# Mutations at the interface between a minibinder and a D15 domain protein

The target was a bacterial surface antigen (D15) domain-containing protein from Burkholderiaceae, and the sequence used may represent a single domain of it.

Target sequence: MYAARGFTWIPLTHTLILGLRLDTKFSTGDIPFYAQPYVDLRGVQKGRYQDRNALAAEAELRWDVTPRWSLLGFSGVGKAYGRLQSFSQAQNVQSVGAGFRYLIARKLGVSIGIDVAHSKDQNAFYIQVGSAWR

The site lay mainly toward the target's C-terminus, on a group of β-strands and their adjoining loops. The strands carried many hydrophobic side chains, and the loops several basic ones. The binder had 94 residues, with an N-terminal loop, a short strand and three helices.

Starting binder sequence: QYYQDEEEVTFPFNPDDDDGIEAAIEKIAQAIVEQLKKQVRKKLSEGGDGGDEKYREIAKLLLPMKKMSKSEKFKGLRELLELLEEDDEEDDEQ

Backbone model:
Amino acid sequence: MYAARGFTWIPLTHTLILGLRLDTKFSTGDIPFYAQPYVDLRGVQKGRYQDRNALAAEAELRWDVTPRWSLLGFSGVGKAYGRLQSFSQAQNVQSVGAGFRYLIARKLGVSIGIDVAHSKDQNAFYIQVGSAWR
Amino acid sequence: QYYQDEEEVTFPFNPDDDDGIEAAIEKIAQAIVEQLKKQVRKKLSEGGDGGDEKYREIAKLLLPMKKMSKSEKFKGLRELLELLEEDDEEDDEQ
Repeated sequence: MYAARGFTWIPLTHTLILGLRLDTKFSTGDIPFYAQPYVDLRGVQKGRYQDRNALAAEAELRWDVTPRWSLLGFSGVGKAYGRLQSFSQAQNVQSVGAGFRYLIARKLGVSIGIDVAHSKDQNAFYIQVGSAWR
Repeated sequence: QYYQDEEEVTFPFNPDDDDGIEAAIEKIAQAIVEQLKKQVRKKLSEGGDGGDEKYREIAKLLLPMKKMSKSEKFKGLRELLELLEEDDEEDDEQ
């Protein structure tokens, strides 16, 4: 399996930050189904859209309402293709969602939050615990 | 400059399940403890000769929390968060 992932954060203002993510995974030969690339987007069940190759792009807009509280919205698109479907035949997968973050330790960059996401006819809730970027 | 996957722990949550809510709360507390352990270890290793006594005290409080009961863990976590909040305020005030 061959994977590349990248993202960047672009401060639009002191309190409004745009995040962009690109996630690519490629595979060759015969691999077990549980190792197949899949579209990795919030609101999309892992493995629902899987094939030899998978792409996902996501944009997120974060608003730092206070030094500790942030609200965010996100949208993403993806495709899985290569063996079961060609790139042009593969369904475009879309997700959209919103959430919040609270910095529990600003010096350590540890935050907690909740995301609600939707794709096609699925809804999902996620609990996020992690470090703030930088 | 790409920082994402090692700083977040994500898990699904079903709000329609009452037992799921209690389980999710405990998962949140444990995830917070693990992330705090990770970041405190980073800070102590970065501190070198200037190691912060406060972060060493925080690390000592974090070590036993994994084995604590739910109520003990929440109480200990609250105390830790107060210490971390005070530390943040010291930097703001100088």

Nothing was measured in the laboratory: structures and outcomes alike were computed predictions. At each step, a script introduced mutations into the incumbent, the best design so far, and the result was compared with it. Mutated positions always refer to the binder.

## The helices and their surroundings

Step 1 changed Y to I at position 55, in helix 2, and D to N at position 87, in helix 3. The starting design could not be placed reliably on the target, so none of its residues had assignable contacts. The variant ranked about the same and was not kept. Removing a ring and a negative charge left the placement uncertain.

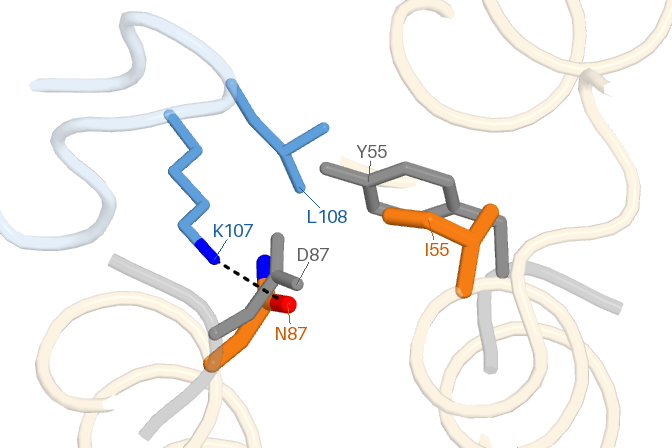
Y to I at position 55 and D to N at position 87 are shown near target K107 and L108, with old side chains gray, new ones orange and target residues blue. In every panel, a dashed line is a polar contact in that particular model; only those that persist from model to model count as bonds in the text.

Step 2 altered helix 1, with I to F at position 28 and K to R at position 43, neither of which had a known partner. The calculation had no clear preference, and the incumbent stayed. F28 lay against target I112, I127 and V129, and R43 against target L108. An aromatic ring is chemically suited to such an aliphatic patch, but these contacts brought no predicted gain.

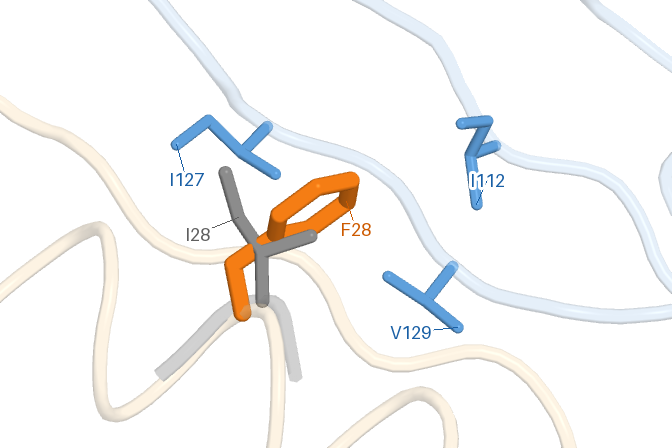
I to F at position 28 is shown with target I112, I127 and V129.

Step 3 paired I to F at position 28 with E to Q at position 89, a helix 3 residue that likewise lacked defined contacts. The ranking was essentially unchanged. F28 met the same hydrophobic patch, while Q89 only grazed target R106. In neither pairing did the larger side chain at position 28 appear to offer an advantage.

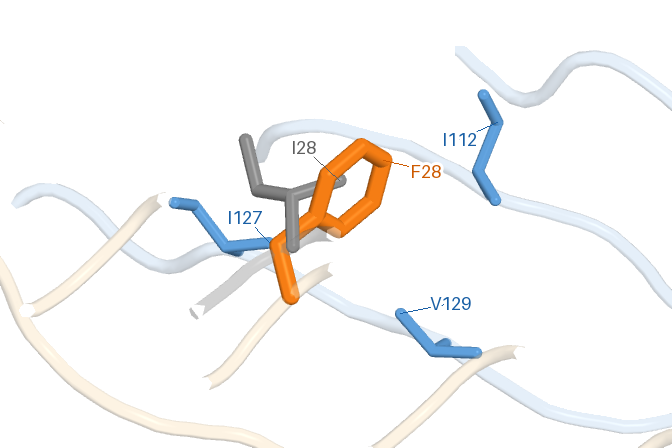
Target I112, I127 and V129 are drawn around I to F at position 28.

Step 4 exchanged hydrophobic residues whose partners were unknown: V to L at position 40, in helix 1, and L to M at position 84, in helix 3. The result was a poorer predicted binder. Its placement remained unresolved, so contacts could not explain the loss, although altered side-chain shapes may have disturbed helix packing.

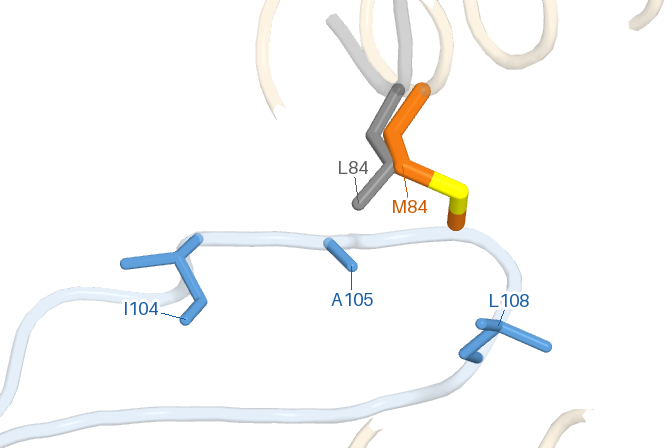
L to M at position 84 is shown with target I104, A105 and L108.

Step 5 introduced I to Q at position 32, in helix 1, and D to P at position 88, in helix 3, again with no prior contacts to consult. The pair was disfavored by the calculation, and no dependable arrangement emerged. Glutamine makes a hydrophobic position polar and proline tends to break helices, so either could have been responsible.

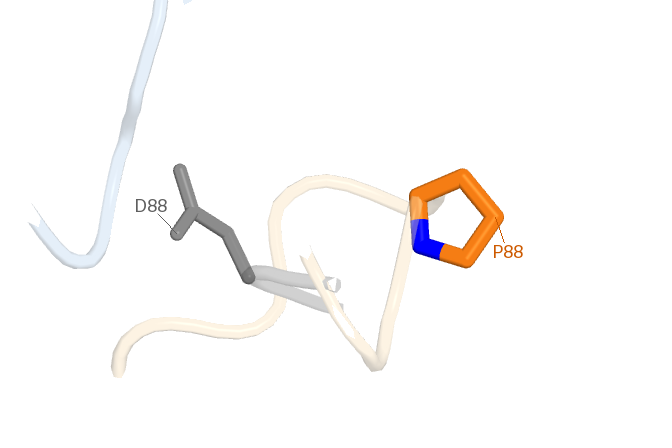
D to P at position 88 is shown with the old binder laid onto the new pose and no target residue near enough to draw.

Step 6 made E to N at position 7, in the N-terminal loop, and D to E at position 87, both without established partners. This design ranked level with the incumbent. N7 brushed target V129 and E87 brushed target K107, contacts that were probably too marginal to matter.

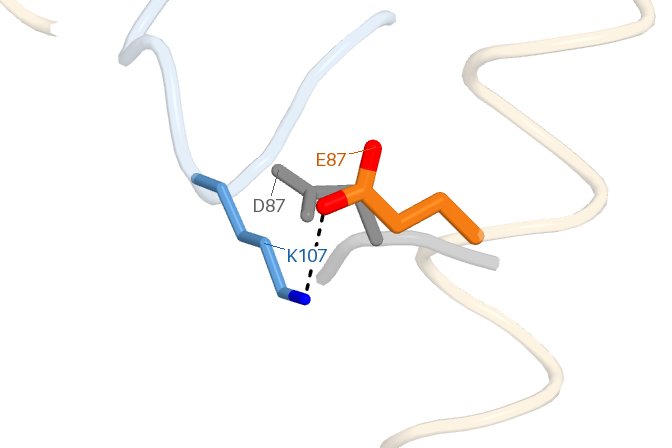
D to E at position 87 is shown beside target K107.

Step 7 combined Y to L at position 55 with D to E at position 92, near the end of helix 3, still on the unplaced starting design. A predicted loss followed, with no trustworthy model of the complex to explain it. Isoleucine at position 55 had been tolerated in step 1, so removal of the tyrosine ring alone seemed an insufficient explanation.

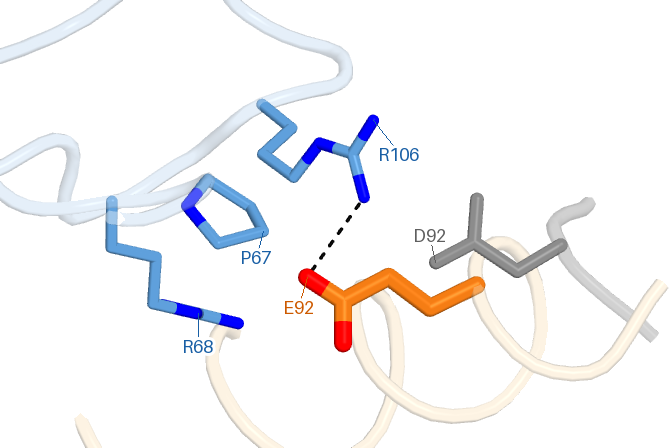
D to E at position 92 is shown with target P67, R68 and R106.

## The N-terminal loop and accompanying positions

Step 8 changed Q to G at position 1 and Y to V at position 2, at a chain end with no known contacts. The calculation was indifferent to the pair. With smaller side chains at its tip, the binder still had no settled position.

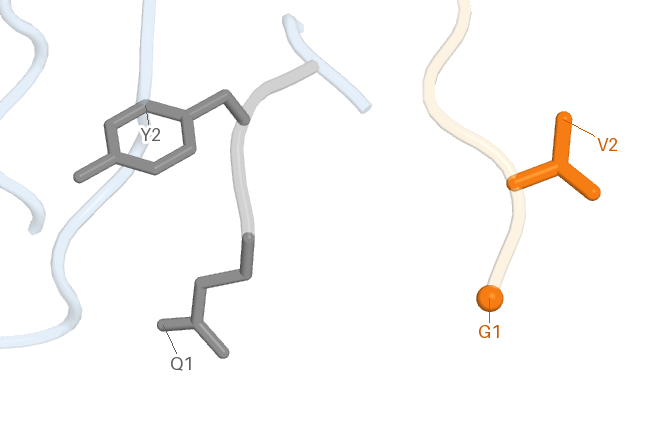
Q to G at position 1 and Y to V at position 2 are shown with the old binder overlaid on the new pose and no target residue within drawing range.

Step 9 made Q to I at position 1 and D to S at position 87, whose original partners were equally undefined. The variant ranked lower and could not be located reliably on the target. The cause was unclear, particularly as removing the charge at position 87 had been tolerated in step 1.

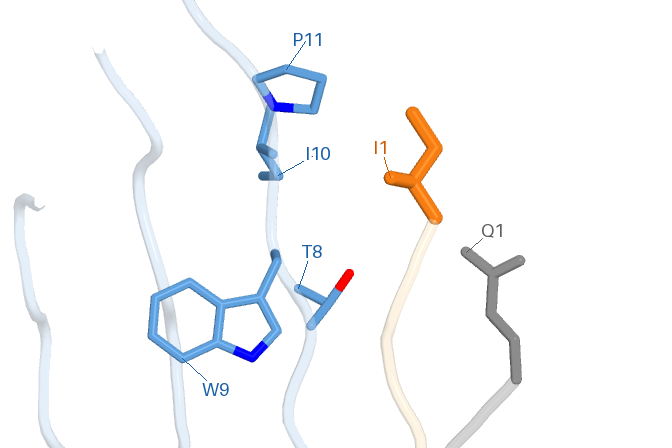
Q to I at position 1 is shown near target T8, W9, I10 and P11, with the old binder laid onto the new pose.

Step 10 brought Q to D at position 4 and I to N at position 32, neither with assignable contacts beforehand. It gave a poorer predicted binder whose placement was still doubtful. Both polar replacements of I32 had now accompanied losses, suggesting a preference for a hydrophobic side chain, though neither was tested alone.

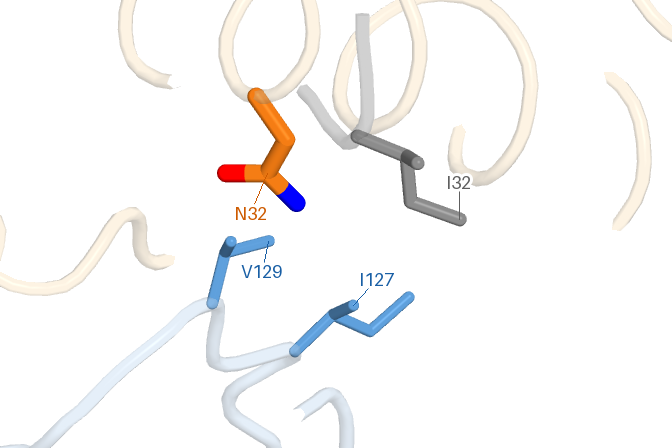
I to N at position 32 is shown near target I127 and V129, with the old binder superimposed on the new pose.

Step 11 changed two loop residues of unknown role, Q to H at position 4 and F to L at position 13. There was neither a predicted gain nor a loss. Because the binder remained unplaced, this said little about what position 13 would need in a formed interface.

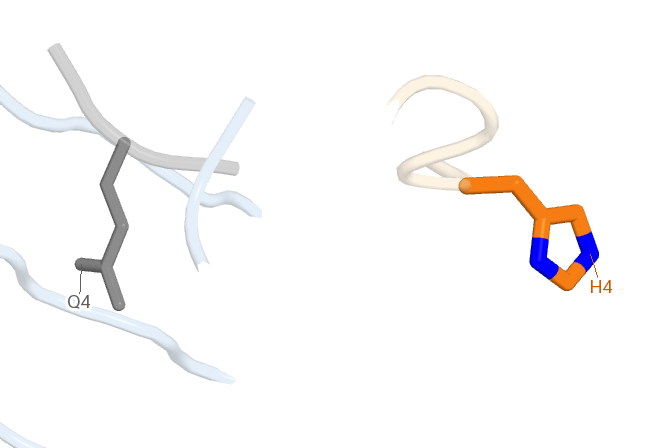
Q to H at position 4 is shown with the old binder laid onto the new pose and no target residue close enough to include.

Step 12 exchanged aromatic residues that had no defined partners, Y to W at position 2 and Y to F at position 3. The design ranked much as before, leaving the starting sequence as the incumbent. W2 rested on target W9, while F3 found no lasting contact. An aromatic contact at a flexible terminus was apparently not enough to help.

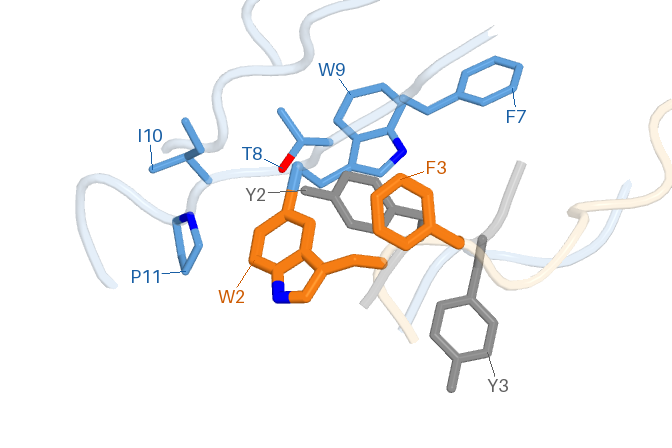
Y to W at position 2 and Y to F at position 3 are shown near target F7 through P11, with the old binder overlaid on the new pose.

Step 13 made E to G at position 8, just before the binder's strand, and L to I at position 81, in helix 3, neither previously having a known partner. The pair was strongly favored by the calculation and became the incumbent. G8 formed a backbone-to-backbone hydrogen bond with target S131, and I81 packed against target I104. The binder's strand ran along the target's, with binder F11 and F13 bonded through their backbones to target I127 and F125.

Glycine allows backbone angles that other residues disfavor and may have eased this pairing, while the β-branched isoleucine may have seated helix 3 better. Their contributions could not be separated, and both mutations were carried forward.

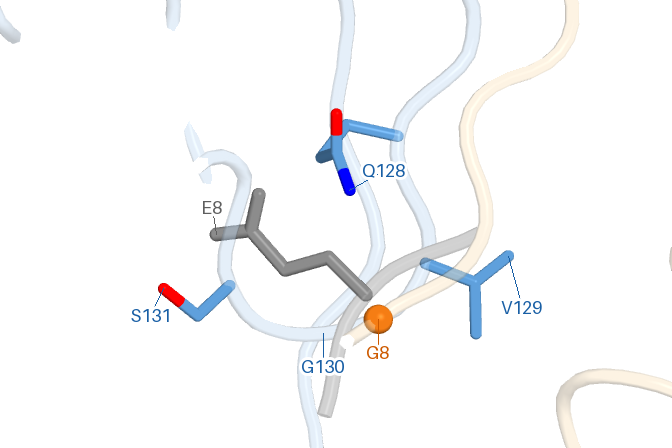
E to G at position 8 is shown with target Q128, V129, G130 and S131.

Step 14 changed Y to V at position 2 and Y to E at position 3. Neither tyrosine touched the target consistently in the incumbent. The variant ranked lower. V2 skimmed target F7 and W9, and E3 had no stable partner. Elsewhere, binder Q35 gained contact with target G130, but binder V9 lost its backbone hydrogen bond to target Q128, and binder I32 left target V129. The mutations may therefore have acted indirectly, by shifting the strand and helix 1.

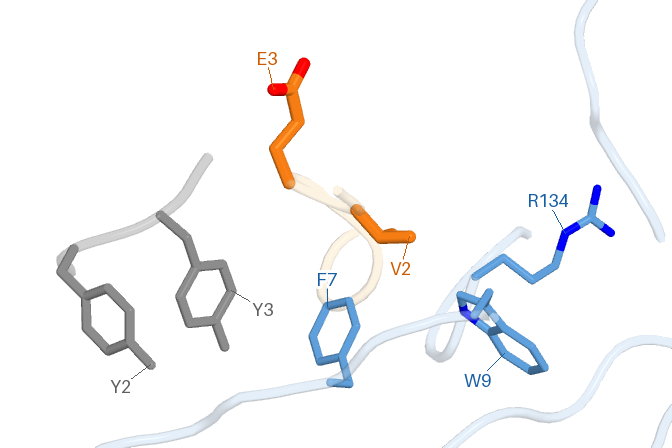
Y to V at position 2 and Y to E at position 3 are shown with target F7, W9 and R134, the old binder laid onto the new pose.

## The paired strand and the target's basic loops

Step 15 made V to L at position 40 and L to I at position 84. V40 had only just reached target L108, whereas L84 had packed against target A105 and L108. The outcome was a predicted loss. L40 now sat against target L108, but I84 retained only target A105. Binder D88 also lost its packing on target R68, along with its salt bridge and a backbone hydrogen bond to target R106.

Rearrangement around target L108 may have displaced helix 3. As in step 4, however, L40 came with a change at position 84, so neither position could be blamed alone.

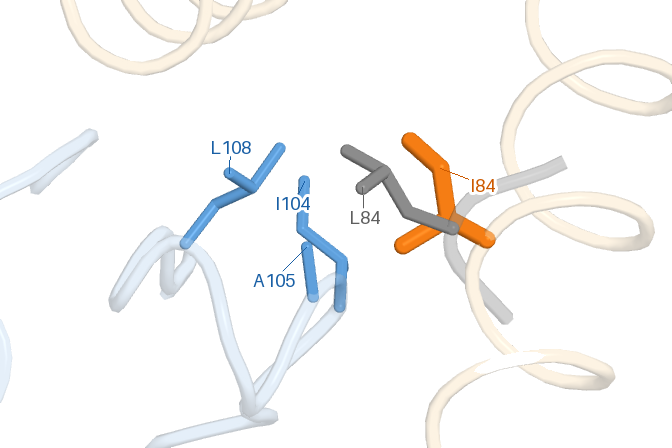
L to I at position 84 is shown with target I104, A105 and L108.

Step 16 combined F to Y at position 13 with D to E at position 88. Besides its backbone bond, F13 had packed against target I114, F125, Y126 and I127. D88 had lain against target R68 and R106, forming salt bridges to both and hydrogen bonds with R106. The calculation disfavored the pair.

Y13 kept the backbone bond and the packing on target F125 and I127, but lost I114 and Y126. E88 kept both salt bridges, packed along target A105 to K107, and bonded to the backbone of R106 and K107. Binder T10 gained contact with target Q128, while binder V9 lost its hydrogen bond to that residue, and binder P15 and I81 parted from target F125 and I104, respectively. The tyrosine hydroxyl plausibly fitted the hydrophobic patch poorly, although its effect was not isolated.

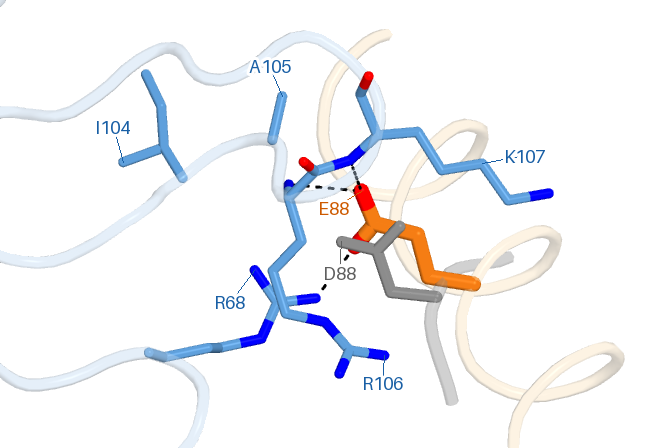
D to E at position 88 is shown with target R68 and I104 through K107.

Step 17 introduced D to F at position 5, in the N-terminal loop, and F to Y at position 11, in the strand. D5 had rested on target F7, and F11 had both packed against target I127 and paired with its backbone. The design ranked far lower and no longer had a reliable position on the target. Burying a hydroxyl beside the paired strands may have been costly, or the new phenylalanine may have rearranged the loop; no contacts were available to distinguish these possibilities.

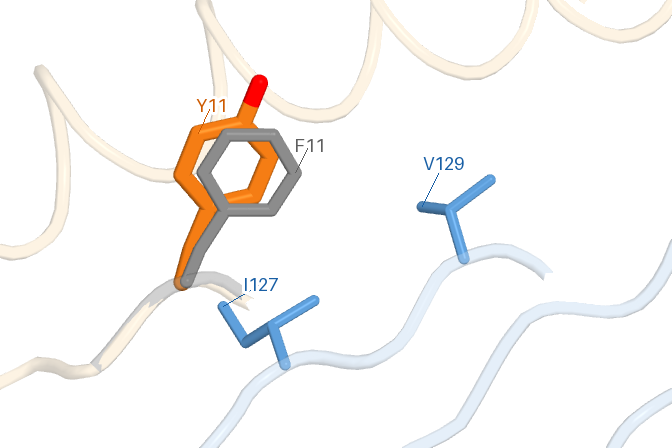
F to Y at position 11 is shown with target I127 and V129.

Step 18 changed Y to W at position 3 and F to M at position 13. Y3 had no persistent contact, whereas F13 had covered target I114 and F125 through I127. This was a poorer predicted binder. W3 reached target R62, S70, R101, L103 and S111. M13 preserved the backbone bond but, like Y13, lost target I114 and Y126. The recurrence suggested that phenylalanine fitted this patch particularly well once the strands were paired, and that new terminal contacts did not compensate.

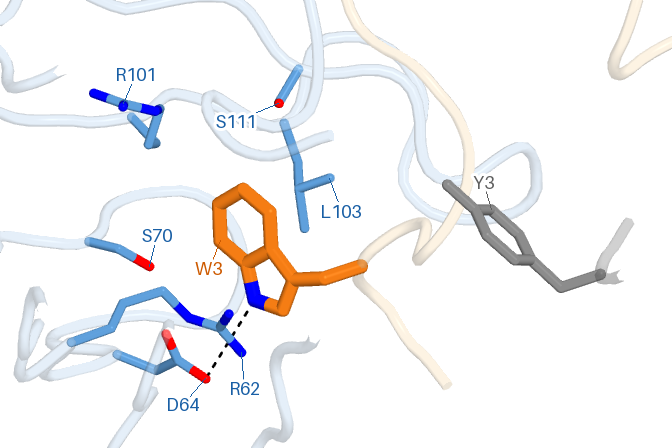
Y to W at position 3 is shown with target R62, D64, S70, R101, L103 and S111, the old binder laid onto the new pose.

Step 19 made E to Q at position 85 and D to E at position 88, both in helix 3. E85 had packed against target R68, bonded to it through the binder's backbone, and hydrogen-bonded to target Y102. D88 had formed salt bridges with target R68 and R106. The pair produced a large predicted gain and became the incumbent.

Q85 kept the packing on target R68 and the bond to target Y102, lost the backbone bond to R68, and added a hydrogen bond to the backbone of target I104. E88 retained a salt bridge only to target R68, but lay along target A105 to K107 and bonded to the backbone of R106 and K107. Binder E89 gained a salt bridge with target R68, while binder L84 lost contact with target A105.

Unlike a carboxylate, the glutamine amide can donate a hydrogen bond to a backbone carbonyl, and the longer acid at position 88 probably reached the loop backbone more easily. E88 had also been present in the predicted loss at step 16, so it did not guarantee improvement, and the gain could be credited only to the pair.

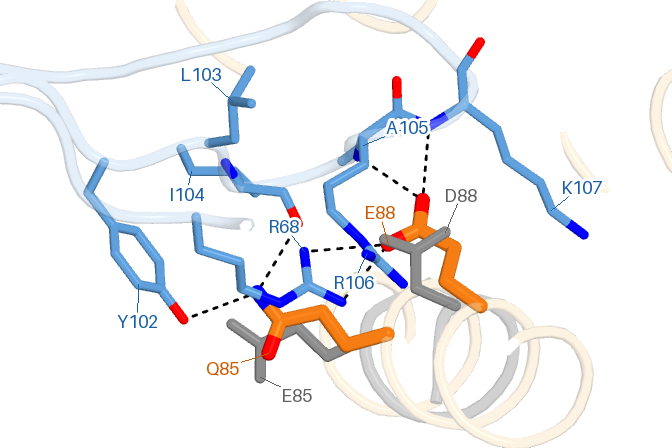
E to Q at position 85 and D to E at position 88 are shown with target R68 and Y102 through K107.

## The interface as a whole

The best design was that of step 19, which ranked far higher than the start and had a confidently modelled interface. It carried E to G at position 8, L to I at position 81, E to Q at position 85 and D to E at position 88.

Final binder sequence: QYYQDEEGVTFPFNPDDDDGIEAAIEKIAQAIVEQLKKQVRKKLSEGGDGGDEKYREIAKLLLPMKKMSKSEKFKGLRELIELLQEDEEEDDEQ

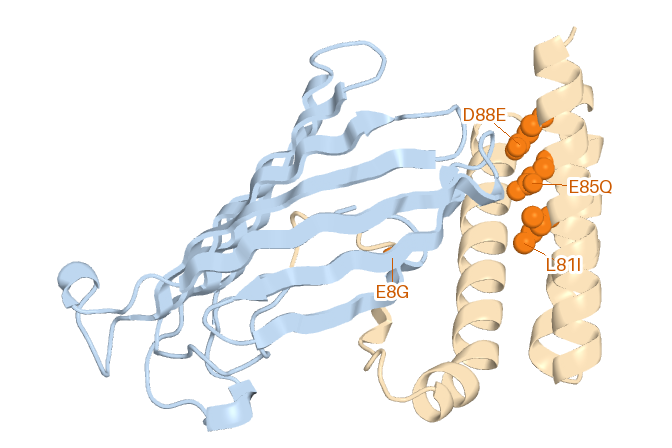
The whole final complex is shown with the target pale blue, the binder pale orange and the side chains that differ from the start as orange spheres.

The predictions favored a binder that paired its backbone at positions 8, 9, 11 and 13 with target S131, V129, I127 and F125. The preferred version had glycine at position 8, leading into the strand, and phenylalanines at positions 11 and 13 over the target's hydrophobic side chains.

Beside this strand, the favored design covered the target with largely nonpolar helical surfaces. Binder I28, A31, I32 and L36 lay over the patch formed by target I127, V129, I104 and V110, and binder I81 met target I104. Binder Q39, V40, K43, Y55 and L84 surrounded target L108.

At the basic loops, the calculation favored a neutral amide at position 85 together with glutamate at position 88, both reaching the target's backbone. Acidic neighbors supplied further salt bridges: binder D87 and D91 to target K107, binder E89 to target R68, and binder D92 to target R106.

The predictions argued against tyrosine at position 11, tyrosine or methionine at position 13, polar residues at position 32, proline at position 88, and leucine at position 40 combined with replacement of L84. Extra aromatic bulk near the N-terminus brought no predicted benefit. Because every mutation was tested with a partner, each of these single-position preferences remained an inference.